# Mutations in a minibinder against a VRR-NUC domain-containing protein

The target is a VRR-NUC domain-containing protein from a marine sediment metagenome.

Target sequence: MELKESDFASWFEDLLDTYGYKWMHPRPARVKRGGVEIYETAYSGHKGYLDYTIAHEVKQRLIFAELKSETGKLSPDQQLWIDTLKECQRQITLTPVPIPIGRKLKLFYSFEVYVWRPSQRDEIEVILK

Starting binder sequence: QNEELVEKLENKENLVQVEFQKFIQELAEAVDEFADDSDDEEDDELIDFLYEMIRTIVLLFREFMLKFYEFIDLMREIERNQ

Folding the sequences together gives this model.
């Protein structure tokens, strides 16, 4: 079965397009190795990366999102990725506000990390609007 | 069990941060507009005070977020022990 070909993922991607977000969703692809078909993502790195990397220049948002079924569980690799990103986010939030340049303030913003499930569709729309 | 609750709290952590950043940006832009329109030297002290108040609010928010992070981490620890 192909990964993440659900109504929830299709709805989410349509919502992102509607609000003008750029997004990427790595998916495993069928490849042949030694005459056997397997599913493999054609990049290296640590397993368990979140489903979506999402950005919007005008809204100044960078979002990492994992979509799960209502009962699905995060794998240990997914949890480690989420924990790592959350720690990075917290460090940005806790970084001191820069001193004013002249009279004006230079403001920081951070990135966001979510785990979302189909029961949260209304909440997701509010967050992304 | 409480795995769903902790996930929801972590989503709230993001929302609180996003809404705070929107709020602070609106305040800073309002002061920027006032400062850009002002020709009065007496306004300089008021403008400086307004920016200092925004800075103070941001510093207080960081202390609030530190406590929020501690709360969420404790909730996750409790979840793991169940």
């Amino acid at each position: 079965m192909e990964l993440k070909e659900s109504d929830f993922a299709s709805w989410f991607e349509d919502l992102l397009d509607t609000y003008g977000y750029k997004w990427m969703h790595p998916r495993p692809a069928r490849v042949k190795r030694g005459g056997v078909e397997i599913y493999e993502t054609a990049y290296s790195g640590h397993k368990g990366y979140l489903d979506y990397t999402i950005a919007h220049e005008v809204k100044q948002r960078l979002i990492f999102a994992e979509l799960k079924s209502e009962t699905g569980k995060l794998s240990p690799d997914q949890q480690l990725w989420i924990d790592t990103l959350k720690e990075c986010q917290r460090q940005i939030t806790l970084t001191p506000v820069p001193i004013p340049i002249g009279r004006k303030l230079k403001l920081f913003y951070s990135f966001e990390v979510y785990v979302w499930r189909p029961s949260q569709r209304d909440e997701i729309e509010v967050i992304l609007k | 069990q409480n795995e769903e609750l902790v996930e929801k709290l972590e989503n709230k952590e993001n929302l609180v941060q996003v809404e705070f950043q929107k709020f602070i940006q609106e305040l800073a832009e309002a002061v920027d507009e006032f400062a850009d329109d002002s020709d009065d030297e007496e306004d300089d002290e008021l403008i400086d005070f307004l920016y200092e108040m925004i800075r103070t609010i941001v510093l207080l928010f960081r202390e609030f977020m530190l406590k929020f992070y501690e709360f969420i981490d404790l909730m996750r620890e409790i979840e793991r022990n169940q």

All structures and binding effects described here are computed predictions, not measurements.

## R62M/Y69T

The R62M/Y69T variant shows a predicted loss of binding relative to the reference, the best design so far, which is initially the starting binder. On binder helix 2, R62 lies against target L94 and P96, while Y69 covers target R90, T93 and L94 and hydrogen-bonds to T93. The variant cannot be placed reliably on the target. Reduced packing is a plausible cause, but neither mutation is isolated.

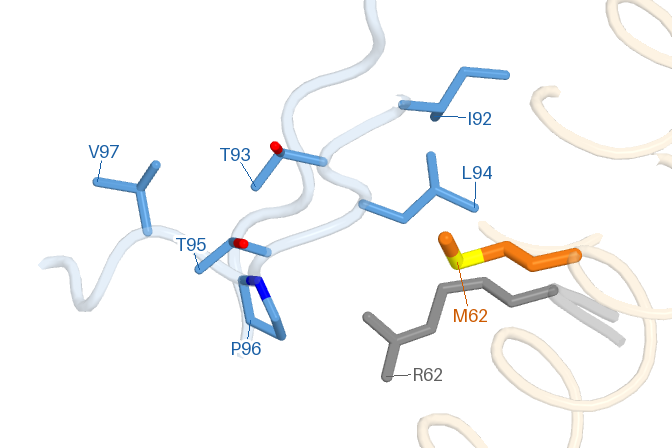
R62M near target L94, P96 and V97, with the old side chain in gray, the new one in orange and target residues in blue. Each close-up shows one of several predicted models, with close polar atoms joined by dashes; the text goes by what most predictions agree on, which may be fewer bonds.

## E4R/V18Y

With E4R/V18Y, the binder is predicted to be tighter than the reference. On helix 1, E4 sits near the like-charged target E70; R4 removes that pairing but rests against another like charge, target R117. Y18 keeps the valine's contact with target E112 and also reaches target R61, while binder E10 gains contact with target K86. The broader aromatic surface, the charge reversal or both may contribute. This variant becomes the reference.

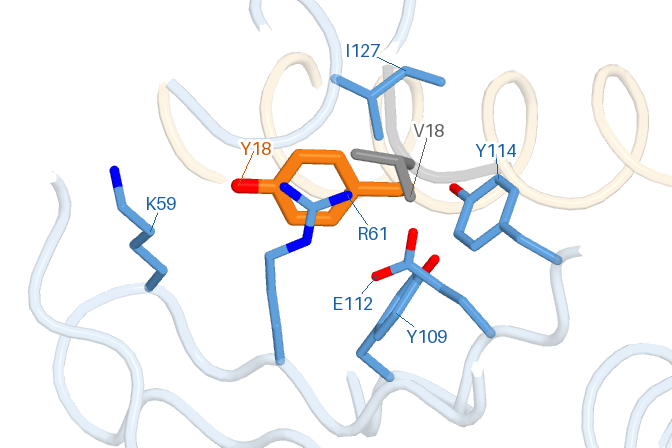
V18Y beside target K59, R61 and E112.

## R62K

The expected effect of R62K is that binding becomes neither stronger nor weaker. Binder R62 contacts target L94 and P96 and hydrogen-bonds to the L94 backbone, whereas lysine bonds to the backbone of target T95. One long, positively charged donor appears able to stand in for another here. The reference keeps R62.

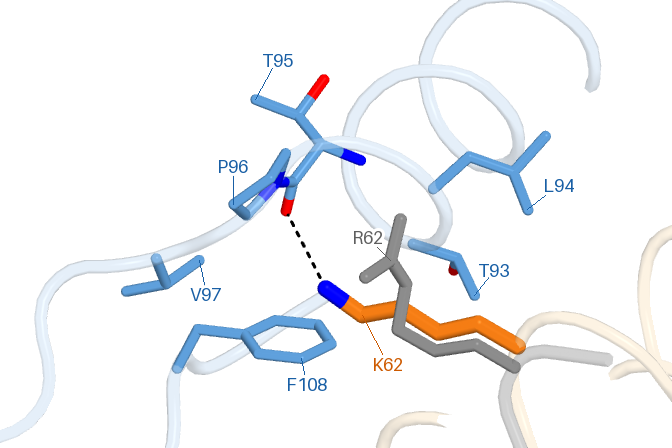
R62K alongside target L94, T95 and P96.

## N14R/Y69W

Introducing N14R/Y69W is predicted to make the binder a far looser partner. Binder N14 fits against target strand residues E112, V113 and Y114, hydrogen-bonding to target Q89 and the V113 backbone. Binder Y69 rests on target R90, T93 and L94. No dependable bound arrangement emerges for the variant. Both replacements are larger, so crowding at either site could be responsible.

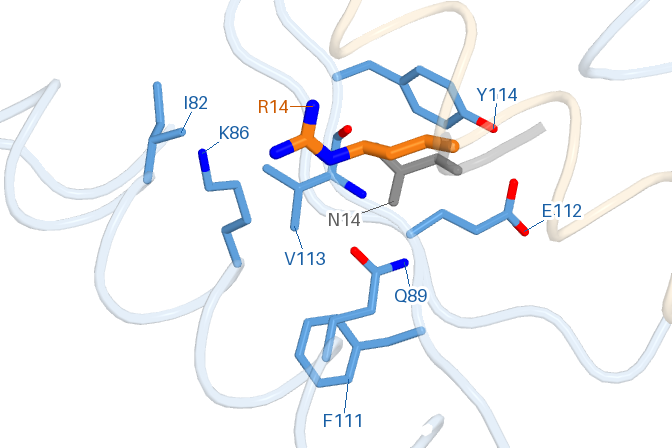
N14R among target K86, Q89, E112, V113 and Y114.

## N14S/K22Q

Swapped into the reference, N14S/K22Q greatly boosts modelled binding. Binder S14 preserves the hydrogen bonds to target Q89 and the V113 backbone and adds one to target K86. Further along helix 1, K22 has no stable partner, and Q22 only grazes target K59. The contacts suggest that a compact hydroxyl suits this junction of target helix and strand, although serine is not tested alone. Both mutations are carried forward.

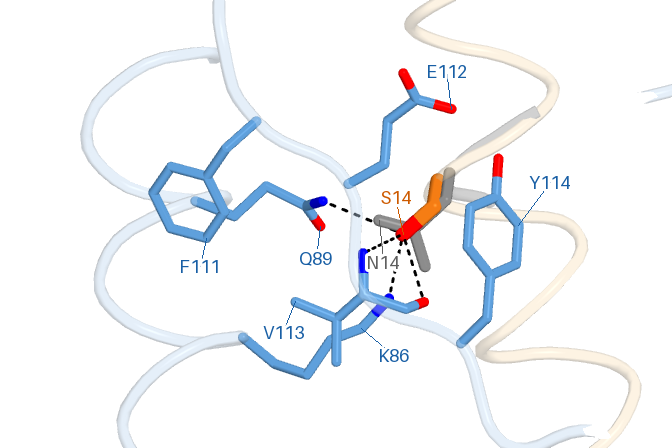
N14S with target K86, Q89, V113 and Y114.

## D44H

For D44H, the computed result is parity with the reference. D44, on binder helix 2, forms a salt bridge with target R103, while histidine makes no lasting contact. Bridges from binder D36 to target K104 and from binder D48 to target R103 also disappear. These ion pairs may contribute little, as is common where water competes for charged groups. D44 is retained.

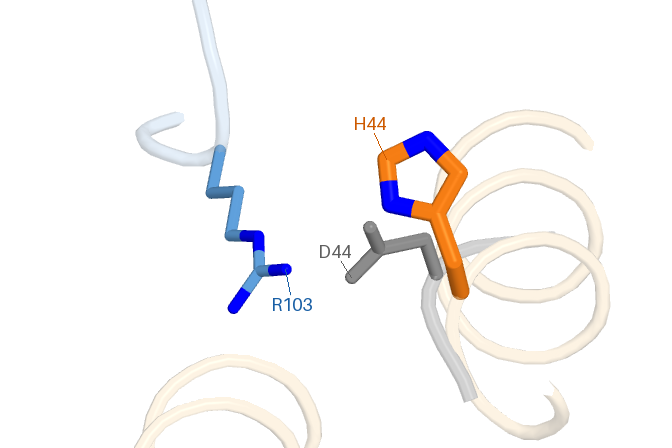
D44H next to target R103.

## Y69F

The Y69F variant is predicted to bind on par with the reference. Phenylalanine keeps the packing against target R90, T93 and L94 but cannot make the hydrogen bond to T93. The ring therefore seems more important than its hydroxyl. The reference is unchanged.

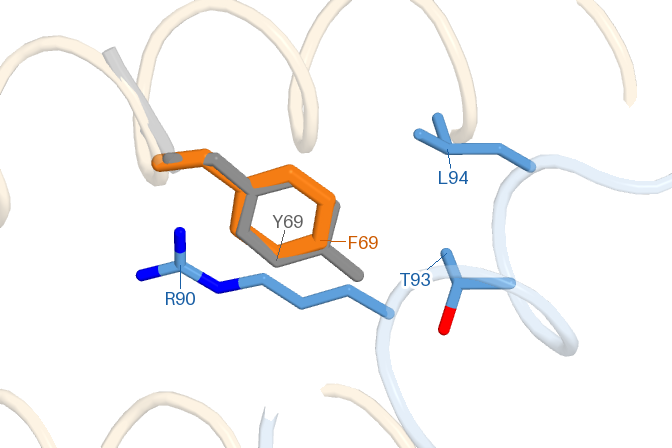
Y69F facing target R90, T93 and L94.

## Q25N

Q25N is expected to make binding stronger. On binder helix 1, Q25 touches target L107 and hydrogen-bonds to target Y109. The shorter asparagine instead bonds to target Q60 and the L107 backbone, and lies against target K106 and L107. Binder Y18 also gains a bond to the target K59 backbone. Better placement of the amide plausibly explains the gain, which comes despite lost salt bridges from binder D44 and D48 to target R103. This variant becomes the reference.

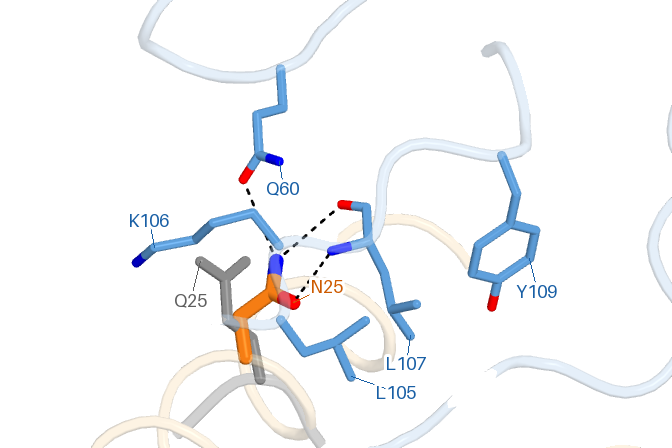
Q25N near target Q60, K106, L107 and Y109.

## R4L/N11Y

Modelling R4L/N11Y gives a large loss of binding relative to the reference. Binder R4 hydrogen-bonds to the target E70 backbone and touches target R117; binder N11 lies against target Y114 and bonds to the V115 backbone. The variant has no well-defined position on the target. Leucine cannot make a side-chain hydrogen bond, and tyrosine may be too long to replace the amide, so either could be at fault.

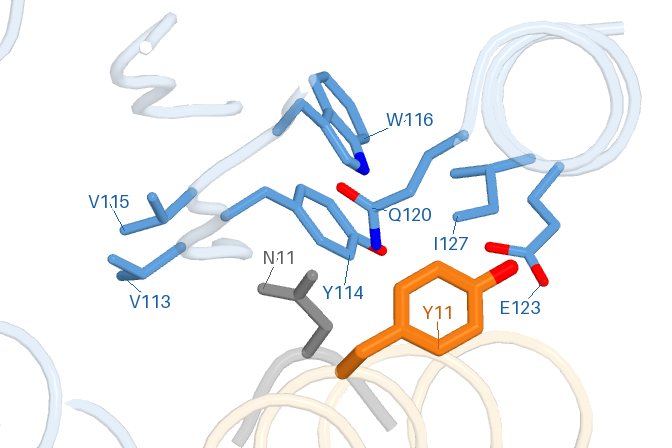
N11Y beside target Y114, V115 and W116.

## Q21I/L66M

With Q21I/L66M, the binder is predicted to be looser than the reference. Binder Q21 contacts target L107 and F108 and hydrogen-bonds to the Y109 backbone; isoleucine keeps only the F108 contact. Nearby binder N25 also loses its bonds to target Q60 and L107. Binder M66 touches target L94, as leucine does. Disruption of the polar network on helix 1 is thus the likelier explanation, though the mutations are not separated.

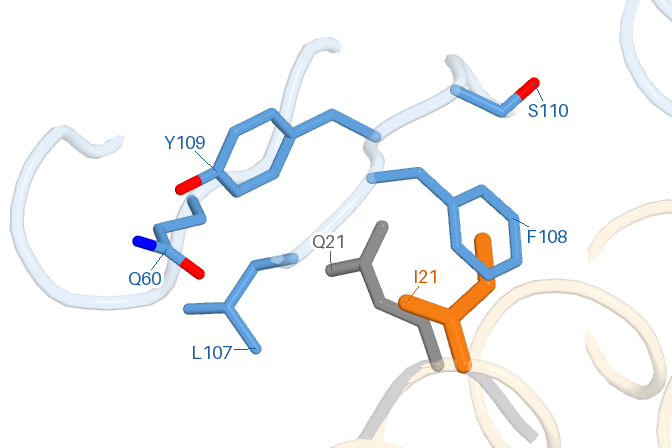
Q21I with target L107, F108 and Y109.

## R4Q/S14R

The predicted effect of R4Q/S14R is much weaker binding. In the reference, binder R4 bonds to the target E70 backbone, and S14 bonds to target K86, Q89 and the V113 backbone. The variant yields no trustworthy complex. As with N14R/Y69W, arginine may be too bulky at binder position 14, and it would bring positive charge near target K86. A contribution from R4Q remains possible.

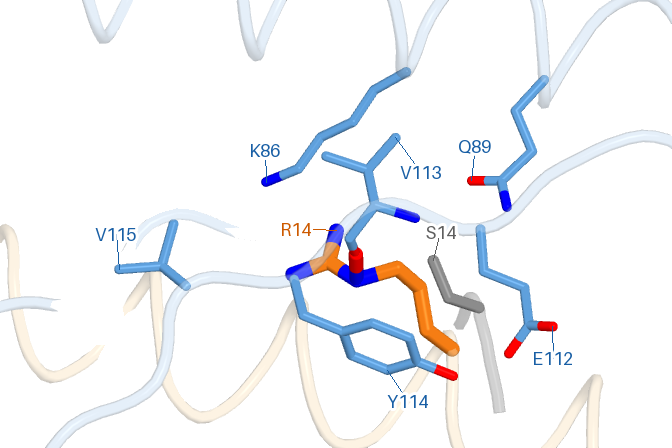
S14R among target K86, Q89, V113 and Y114.

## E7K/E29T

A binder carrying E7K/E29T is expected to be a far looser partner for the target. Binder E7 touches target V115 and forms a salt bridge with target R117. Lysine puts a like charge beside that arginine, and binder R4 loses contact with it too. Binder position 29 changes only from no persistent contact to a glancing one with target K106. Charge reversal is the more probable cause.

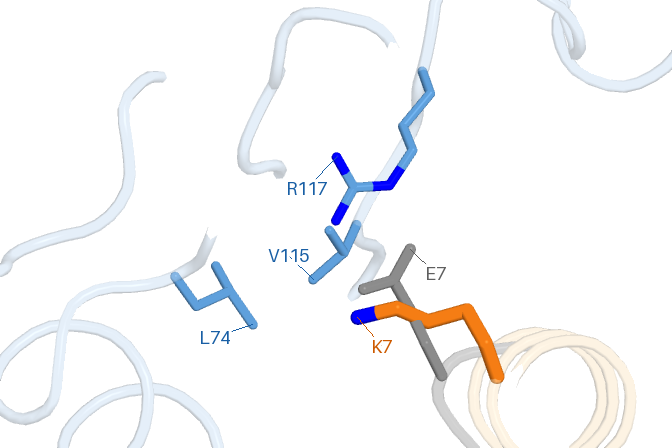
E7K near target L74, V115 and R117.

## S14R/R62M

Placed in the reference, S14R/R62M severely impairs computed binding. The mutations remove the serine that bonds to target K86, Q89 and V113, and the arginine that now bonds to the target V97 backbone. The resulting complex is too uncertain to show new contacts. Each replacement has appeared in other unfavorable pairs, so their effects cannot be apportioned.

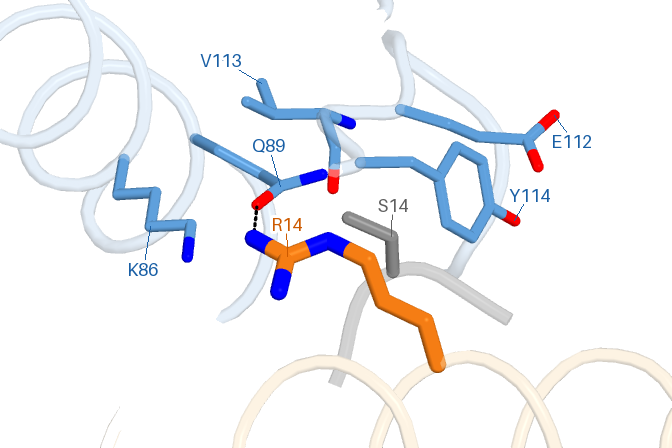
S14R facing target K86, Q89 and E112.

## L15M/Y51D

For L15M/Y51D, the prediction is a loss of binding relative to the reference. Binder position 15 contacts target I127 with either side chain. Y51, on binder helix 2, lies across target loop residues I101, G102 and R103, whereas aspartate fails to engage them despite the positive charge of R103. This suggests that the loop favors a broad packing surface, although L15M may also contribute.

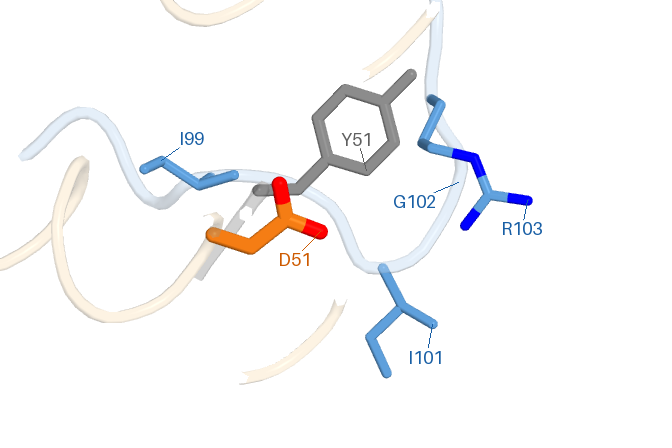
Y51D beside target I99, I101, G102 and R103.

## N11Y/D32I

The N11Y/D32I variant is modelled as far looser than the reference. Binder N11 hydrogen-bonds to the target V115 backbone, while binder D32 contacts target R103 and K104 and bonds to the K104 backbone. No reliable binding mode is found. The recurrence of a large loss with N11Y casts suspicion on tyrosine, but isoleucine also removes a hydrogen-bonding group.

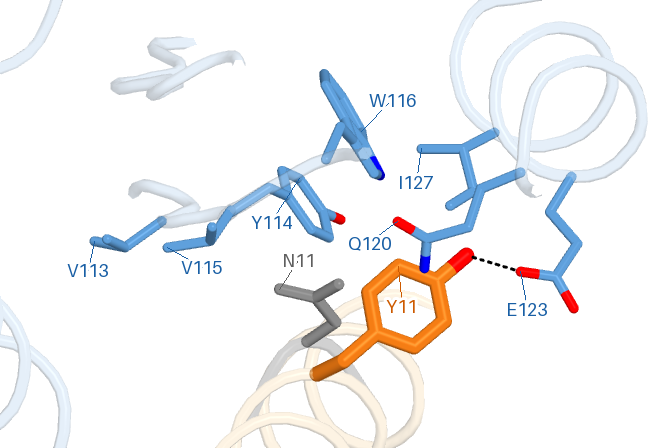
N11Y near target Y114, V115 and I127.

## I24Q/N25K

I24Q/N25K is expected to weaken binding. Binder Q24 keeps the isoleucine's contact with target L107 and adds a bond to the target F108 backbone. Binder K25 still bonds to target Q60, but loses the asparagine's packing against target K106 and L107 and its L107 backbone bond. Salt bridges from binder D44 and D48 to target R103 return. The close fit of N25 may outweigh these gains, though I24Q could carry its own cost.

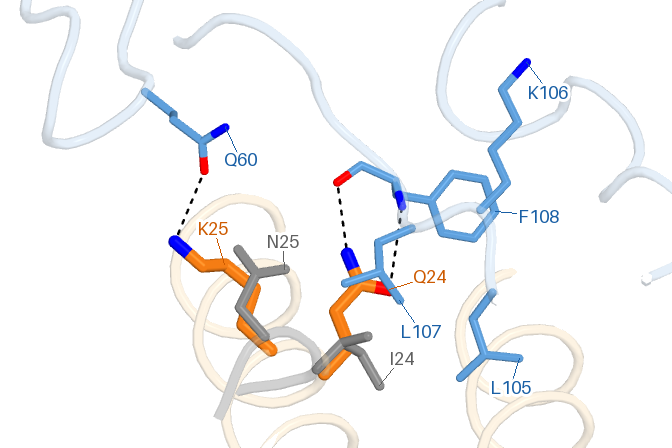
I24Q and N25K with target Q60, K106, L107 and F108.

## L66E

Introducing L66E leaves predicted binding essentially unchanged. On binder helix 2, L66 rests against target L94, which glutamate only brushes, while binder V58 gains contact with target I99. The leucine contact appears either minor or compensated. The mutation is not carried forward.

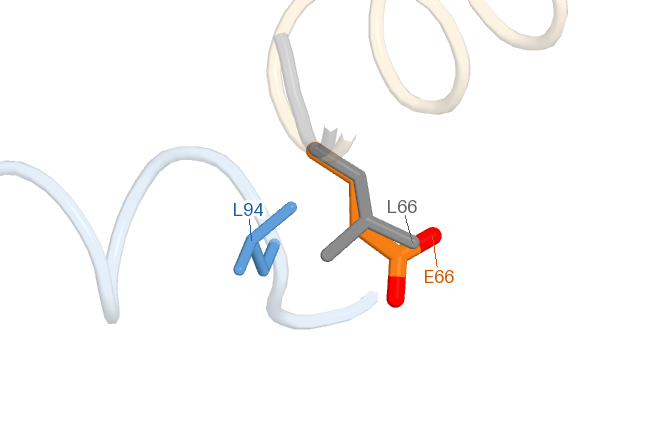
L66E next to target L94.

## E4R/N14S/V18Y/K22Q/Q25N

The best design overall combines E4R/N14S/V18Y/K22Q/Q25N, all on helix 1. It is predicted to bind far better than the starting binder, and its interface is modelled with confidence.

Final binder sequence: QNERLVEKLENKESLVQYEFQQFINELAEAVDEFADDSDDEEDDELIDFLYEMIRTIVLLFREFMLKFYEFIDLMREIERNQ

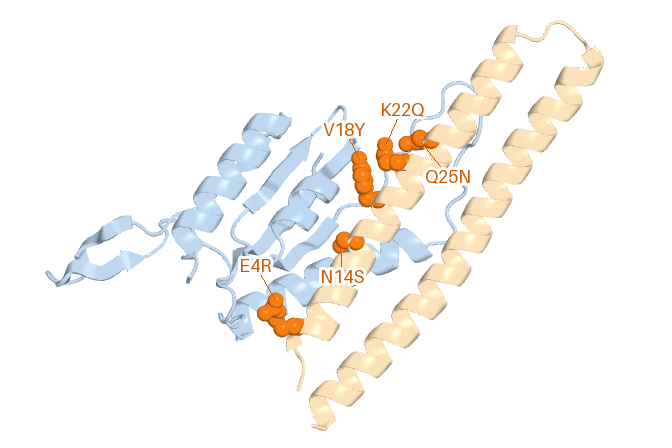
The whole final complex, with the target in pale blue, the binder in pale orange and side chains that differ from the start as orange spheres.

The predictions favor a binder whose helix 1 sets well-sized polar side chains against the target backbone: N11 at target V115, a small S14 at target V113, Q21 at target Y109 and N25 at target L107. They also favor an acidic binder residue 7 opposite target R117, and the pair R4 and Y18, which reach target E70 and R61, respectively. On helix 2, aromatic rings appear suitable at position 51, against the target loop around I101, and at position 69, where tyrosine or phenylalanine covers target R90, T93 and L94. Arginine or lysine serves at binder position 62, while positions 44 and 66 tolerate the replacements tried.

The predictions argue against arginine at binder position 14, tyrosine at 11, positive charge at 7, loss of the backbone-binding amides at 21 and 25, and removal of the rings at 51 and 69. These cautions are inferred from paired mutations; Q25N is the only predicted gain traced to a single change.